User: How can a small binder cover a surface where greasy and aromatic side chains lie among acidic ones? The target is a putative acetyltransferase from Desulfovibrionaceae, and the binder has 79 residues.

Target: MNIEHGTQHDYEEIIKVWEASVRATHAFVPEEYIQELRALILNSALPAVDVYLIKDQADNIMGFMGISGEMLEMLFIAPEHFRKGLGKALTTYAVDTCGVTKVDVNEQNPEAHKFYLAQGFKVTRRSPTDGMGKPYPILHMERCR

Starting binder: NKISEKDLLAMLKLVKQFLESGIPAPILFELLGGAAGRDFAAAIKDPRLRELFEKFRTEGGSMTEEEKAELIRLIEEEQ

Co-folded model of the target and the binder:
Amino acid sequence: MNIEHGTQHDYEEIIKVWEASVRATHAFVPEEYIQELRALILNSALPAVDVYLIKDQADNIMGFMGISGEMLEMLFIAPEHFRKGLGKALTTYAVDTCGVTKVDVNEQNPEAHKFYLAQGFKVTRRSPTDGMGKPYPILHMERCR
Amino acid sequence: NKISEKDLLAMLKLVKQFLESGIPAPILFELLGGAAGRDFAAAIKDPRLRELFEKFRTEGGSMTEEEKAELIRLIEEEQ
């Protein structure tokens, strides 16, 4: 298991991991919506963060994360590698090596919330979103040194 | 990292679609809540549109119906 810094040369493989993960975890998203988001992730989100990759022995990307300052902005695992401790490995690296102290999670994603609680993060602020049929409250989580 | 006009308009279109249709957008909010969202906000030239977009991405639950309608109108004007 190898964690290394990613570059724009990795983006084509990264976006495939992102797309596969999104399709596996976000049911009922229209195809056009996914394709528009894919372009924005590739052209705008990935260049705005420092990217780290977790790779298998054959040098295939199993997952990645994006970091901006002290914030863990993105973390995605390929679906065939779910529940193998890769998220914990990336988050540990983010905290111990990259100085991450902050992550935001959707309150309606209890698995992510539980995951970051287990990594020593705690909720410090909640940002409610309105009830336009789909409230998306955000839990702002922080971890002390 | 500069946001292209094409990408800015595409992002604004997704925001408008969410406001009008209520299509579930957890991925959109995840994208807009971090560094990319700040970059998109900085790329918006119209100060009022930028103000409303910033409110949408950070505290959308505090937006009034008048503010949401104004955001939609301003996005349409950018097309």

Advisor: It must bury nonpolar surface without stranding charges away from water. All structures and outcomes here come from computation rather than experiment.

User: The opening round is P26N, where the binder's proline rests on target Y136. Is the binder predicted to bind better?

Advisor: Yes, better, making this the running best. Asparagine hydrogen-bonds to target N106, which may explain the gain.

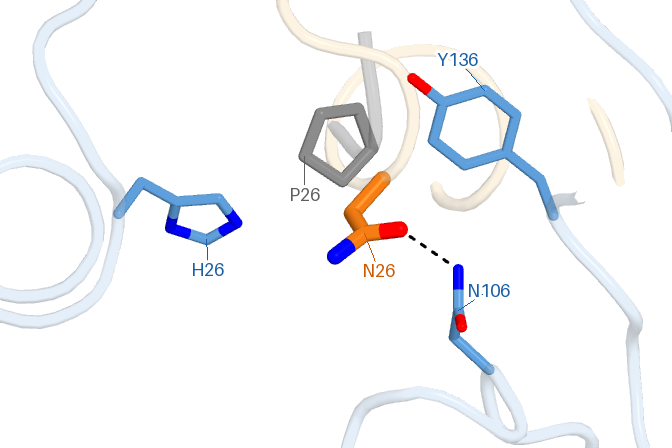
P26N beside target H26, N106 and Y136, with the old side chain gray, the new orange and target residues blue. Dashes in these pictures mark polar contacts in a single prediction; only those that persist from model to model count as bonds in the text.

User: Would you expect I23M/E30F/F40Q to destabilise the complex? I23 meets target P30, E30 grazes target F76, and F40 covers target L40 and S44.

Advisor: Yes, it is likely destabilised severely, so the edits are dropped. No reliable pose emerges, and no single edit can be blamed.

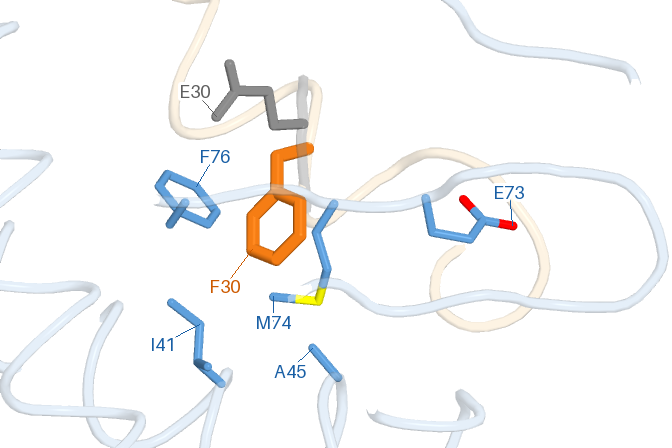
E30F with target I41, A45, E73, M74 and F76.

User: Characterise the outcome of E59D, at a loop position without a lasting target contact.

Advisor: Predicted binding is essentially unchanged, and the shorter acid finds no partner either. Ties leave the running best as it is.

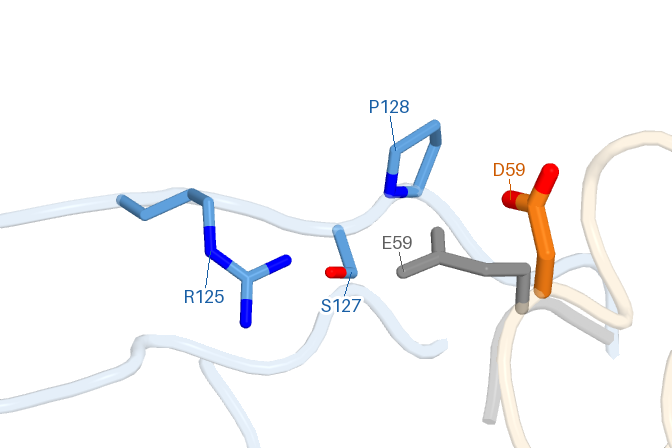
E59D with target R125, S127 and P128.

User: L32, in the second helix, has no steady target contact. Up, down, or flat after L32I?

Advisor: Predicted binding is sharply up, and the edit stays. Isoleucine makes no steady contact itself, but binder F18, P24 and L31 now meet target Y33, F28 and L37, respectively. Its branching may alter how the helices settle.

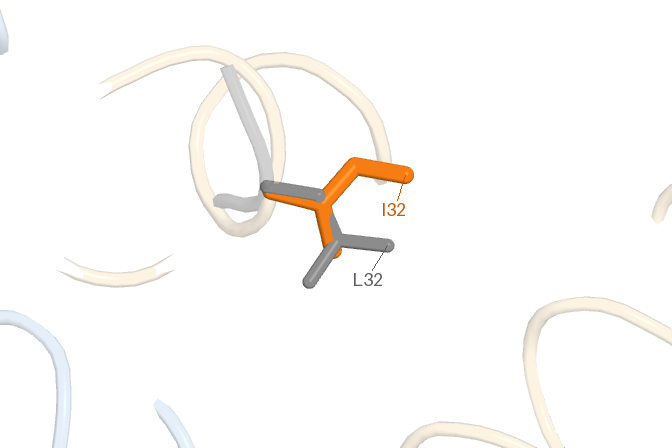
L32I, with no target residue near enough to draw.

User: Is A10L/Q17K/G34N a help, a hindrance, or neither? A10 grazes target E36 and L40, Q17 rests on target Y33, and G34 brushes target E73.

Advisor: A predicted help, and all three carry forward. The pose shifts, and L10 packs against target E36 and L40. K17 forms salt bridges with target E32 and E36 and adds a backbone hydrogen bond to target Y33, while N34 makes one to target E73. Added burial and charge pairing plausibly contribute, though no edit is isolated.

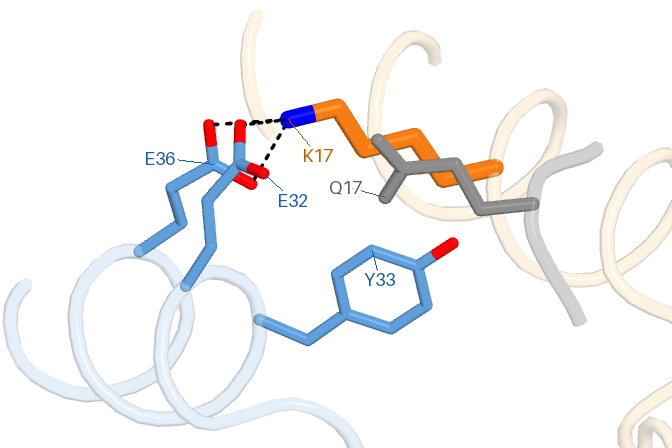
Q17K with target E32, Y33 and E36.

User: L31 now touches target V22 and H26, with a backbone hydrogen bond to target W18. Is binding better with L31F?

Advisor: No, it is predicted to be about the same. The ring adds packing against target W18, V29 and L37, but leucine apparently suffices.

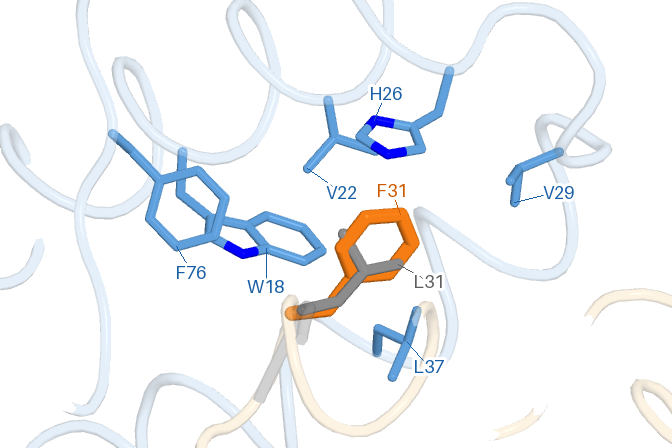
L31F among target W18, V22, H26, V29, L37 and F76.

User: Would I23L destabilise the complex? This loop residue lies against target F28 and Y33.

Advisor: No, stability likely stays about level. Leucine keeps both partners and reaches target M132, probably doing the same nonpolar job.

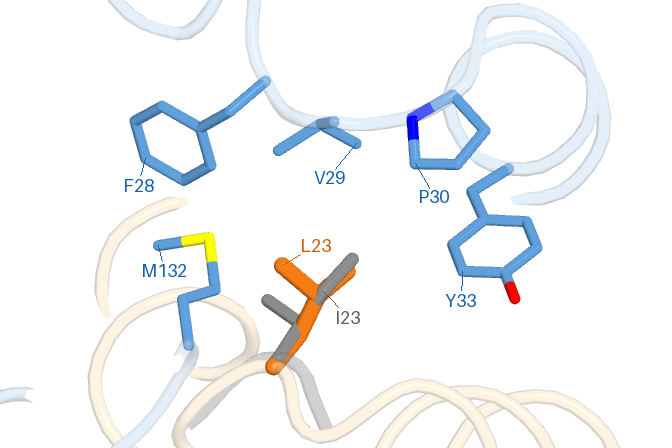
I23L with target F28, V29, P30, Y33 and M132.

User: Characterise A25I, where alanine only skims target D130.

Advisor: Modelled binding hardly changes. Isoleucine also just skims that acid, so probably buries little more.

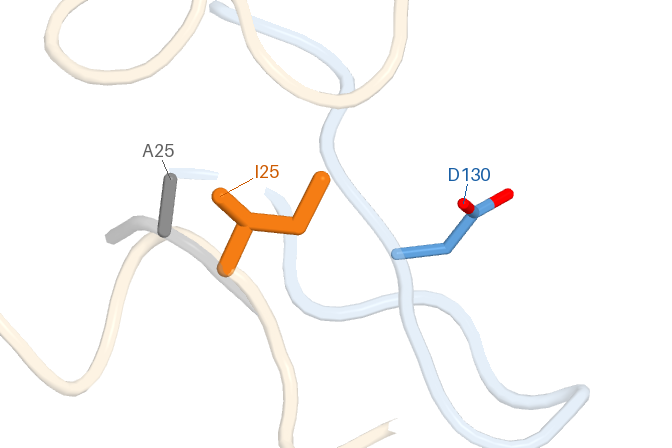
A25I beside target D130.

User: E30 lightly brushes target H26 and F76. Up, down, or flat after E30H?

Advisor: Flat, by prediction. Histidine's contacts are equally faint, suggesting that neither side chain contributes much.

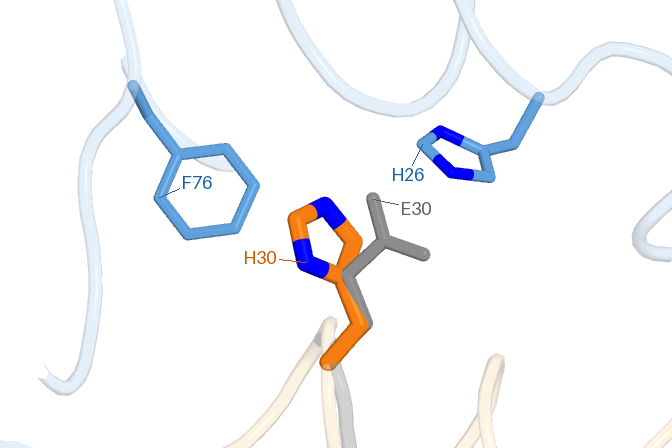
E30H with target H26 and F76.

User: What is your verdict on K17L/L31M/F40A? K17 engages target E32, Y33 and E36; L31 meets target W18, V22 and H26; F40 covers target L40 and S44.

Advisor: A predicted hindrance, so it is discarded. M31 reaches target V29 and L37, but L17 keeps only its packing against target Y33, and A40 loses contact. The missing salt bridges and ring are both plausible causes.

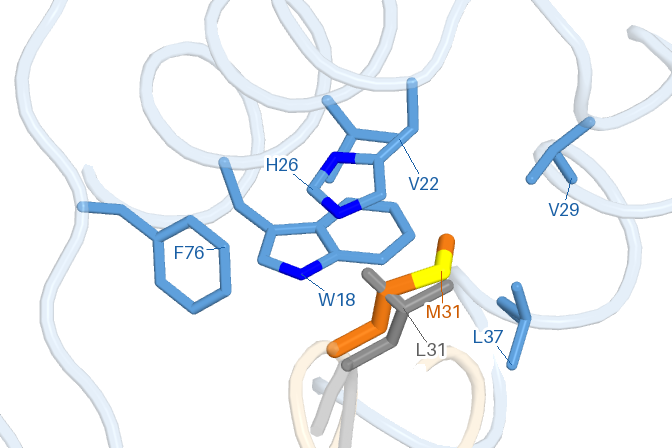
L31M among target W18, V22, H26, V29, L37 and F76.

User: L14, in the first helix, sits against target Y33, E36 and L37. Is binding better with L14M?

Advisor: No, about the same in the model. Methionine keeps those partners, so a flexible nonpolar chain seems acceptable.

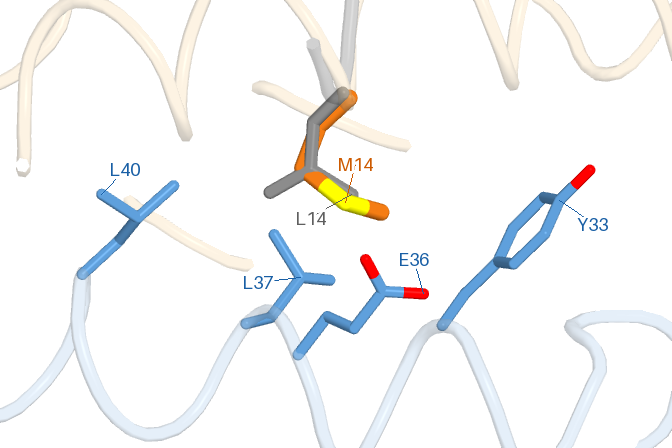
L14M with target Y33, E36, L37 and L40.

User: Would you expect L10F/K13D/L14I to destabilise the complex? L10 meets target E36 and L40, K13 pairs with target E36, and L14 touches target Y33, E36 and L37.

Advisor: Yes, it is likely destabilised, and the running best stands. F10 adds target A39, I14 trades target Y33 for L40, and D13 loses the salt bridge. An acid near target E36 may be unwelcome, though binder D7 also loses contacts.

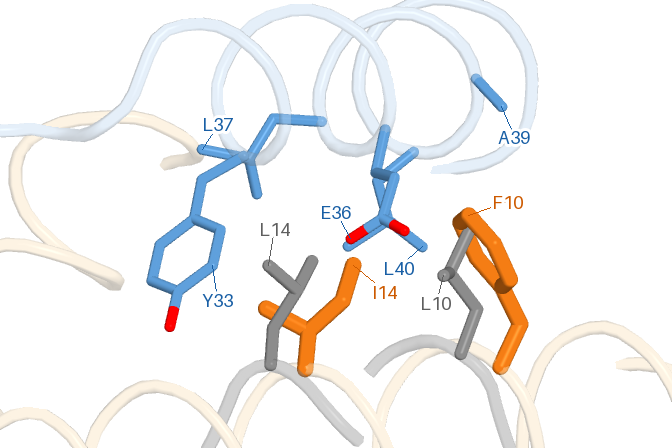
L14I and L10F with target Y33, E36, L37, A39 and L40.

User: Characterise L14K/F18E/E30A. L14 occupies that same patch, F18 leans on target Y33, and E30 brushes target H26 and F76.

Advisor: Predicted binding is greatly impaired, so nothing is kept. K14 pairs with target E36, E18 hydrogen-bonds to target Y33, and A30 has no steady partner, while binder K17 loses its bridge to target E32. The new polar bonds probably cannot repay the cost of partly burying charges.

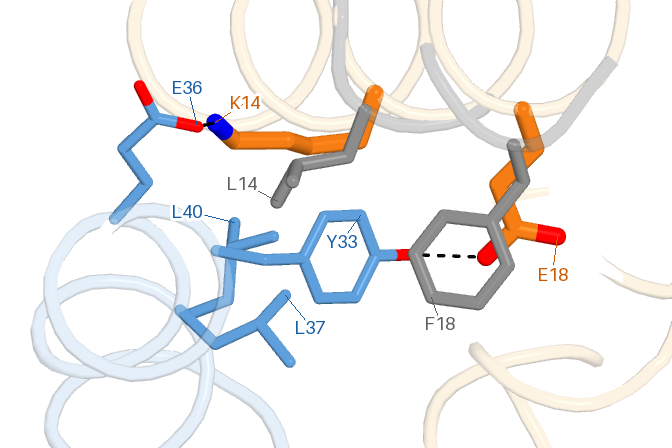
L14K and F18E with target Y33, E36, L37 and L40.

User: Up, down, or flat after K13F/K17E/L31F? Both lysines pair with target E36, K17 also engages target E32 and Y33, and L31 meets target W18, V22 and H26.

Advisor: Down, in the prediction, and the edits are dropped. F13 loses contact, E17 hydrogen-bonds to target Y33, and F31 packs more widely. Since L31F alone is neutral, the lost salt bridges are the likelier cause.

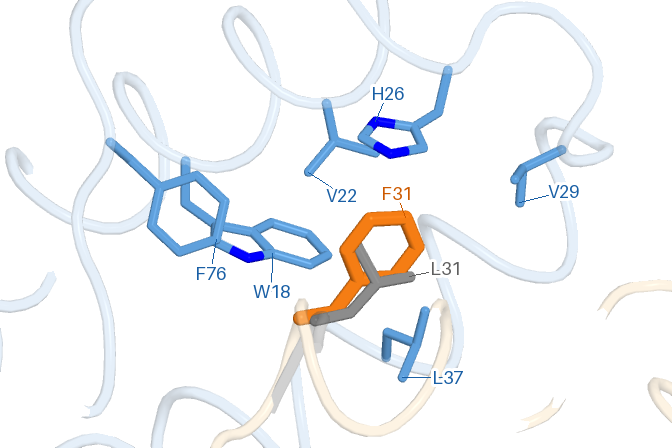
L31F with target W18, V22, H26, V29, L37 and F76.

User: N26 now hydrogen-bonds to the backbone of target Y136 and touches target I138. Does N26S help or hinder?

Advisor: Neither, really, as modelled. Serine only grazes target T129, Y136 and I138, so that bond seems dispensable in this pose.

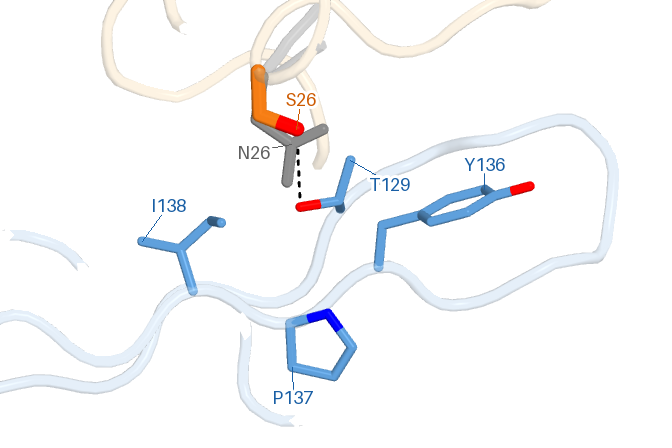
N26S with target T129, Y136, P137 and I138.

User: Is binding better with L10N/L14K/N26W? The leucines together cover target Y33, E36, L37 and L40, while N26 meets target Y136 and I138.

Advisor: No, it is predicted to be far worse, and the running best stands. N10 scarcely reaches target L40, K14 lies against target E36 and L40, and W26 moves to target N106, Q108 and N109. Both rounds containing L14K fare very badly, which suggests a nonpolar preference there without isolating it.

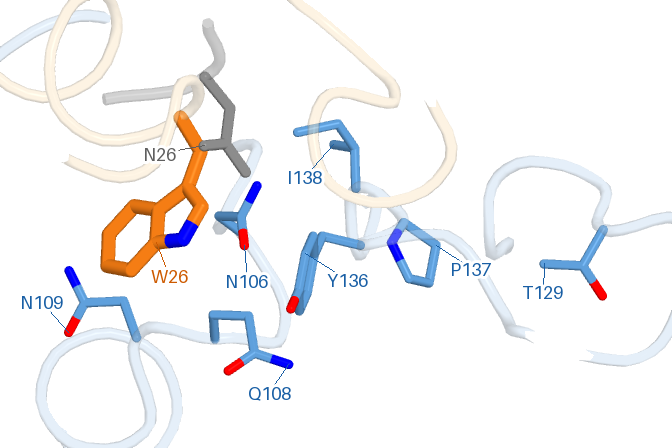
N26W with target N106, Q108, N109, T129, Y136, P137 and I138.

User: Would N26P/I32L/R38K destabilise the complex? N26 meets target Y136 and I138, I32 now touches target I41, and R38 pairs with target E73.

Advisor: No, stability likely stays much the same. P26 rests on target T129, Y136 and I138, L32 meets target L37 and L40, and K38 loses the salt bridge. Two earlier gains are reversed here without net cost, which the contacts do not readily explain.

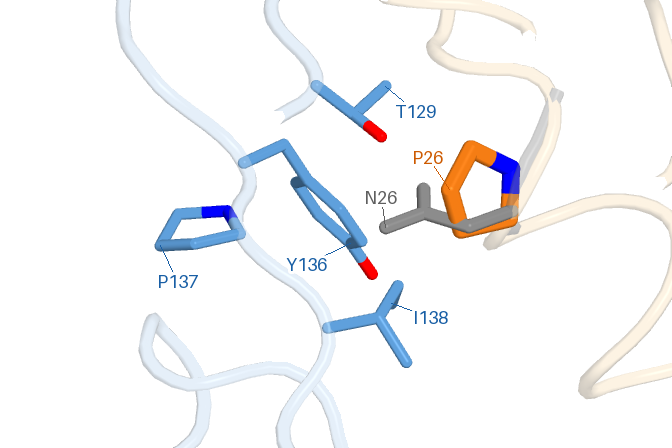
N26P with target T129, Y136, P137 and I138.

User: Characterise N1T. N1 touches target P47 and hydrogen-bonds to its backbone.

Advisor: Computed binding is about unchanged. Threonine holds no steady contact, suggesting that the terminus matters little.

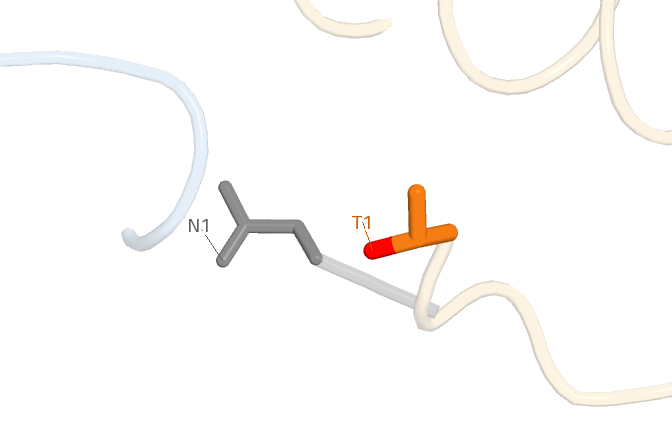
N1T, with the old binder laid onto the new pose and no target residue near enough to draw.

User: Up, down, or flat after N1V, replacing that same partner of target P47?

Advisor: Predicted binding is flat. Valine nestles against target P47 and A48, and the hydrogen bond again seems unnecessary.

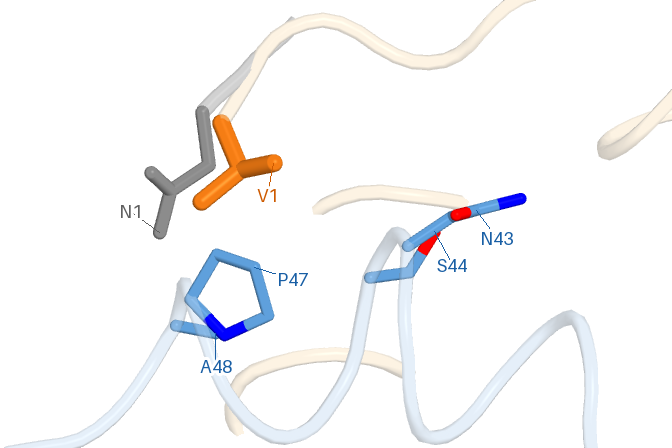
N1V with target N43, S44, P47 and A48.

User: Which design is best overall?

Advisor: The one carrying A10L/Q17K/P26N/L32I/G34N, predicted to bind far better than the start, with a confidently modelled interface.

Its sequence: NKISEKDLLLMLKLVKKFLESGIPANILFELIGNAAGRDFAAAIKDPRLRELFEKFRTEGGSMTEEEKAELIRLIEEEQ

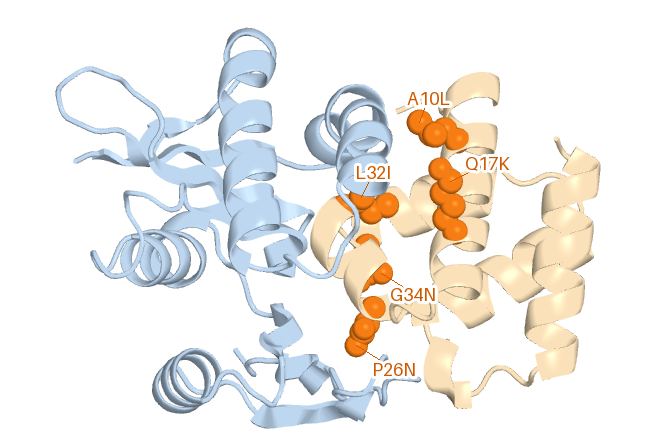
The final complex, target pale blue and binder pale orange, with side chains that differ from the start as orange spheres.

User: What does this target want from a binder?

Advisor: The predictions favor a helix laying nonpolar L10, M11, L14 and F18 along target Y33, L37 and L40, with K13 and K17 facing the acidic patch of target E32 and E36. Binder I23, I27, L31 and F40 extend the nonpolar cover, while positions 34 and 35 make backbone hydrogen bonds to target E73. Binder N26 and I32 help when introduced, though their value seems to depend on context.

Similar nonpolar side chains are tolerated at binder positions 14, 23 and 31, but extra contacts alone promise no gain. The predictions disfavor combinations that put charge at 14 and 18, remove the lysines at 13 or 17, or strip the ring from 40.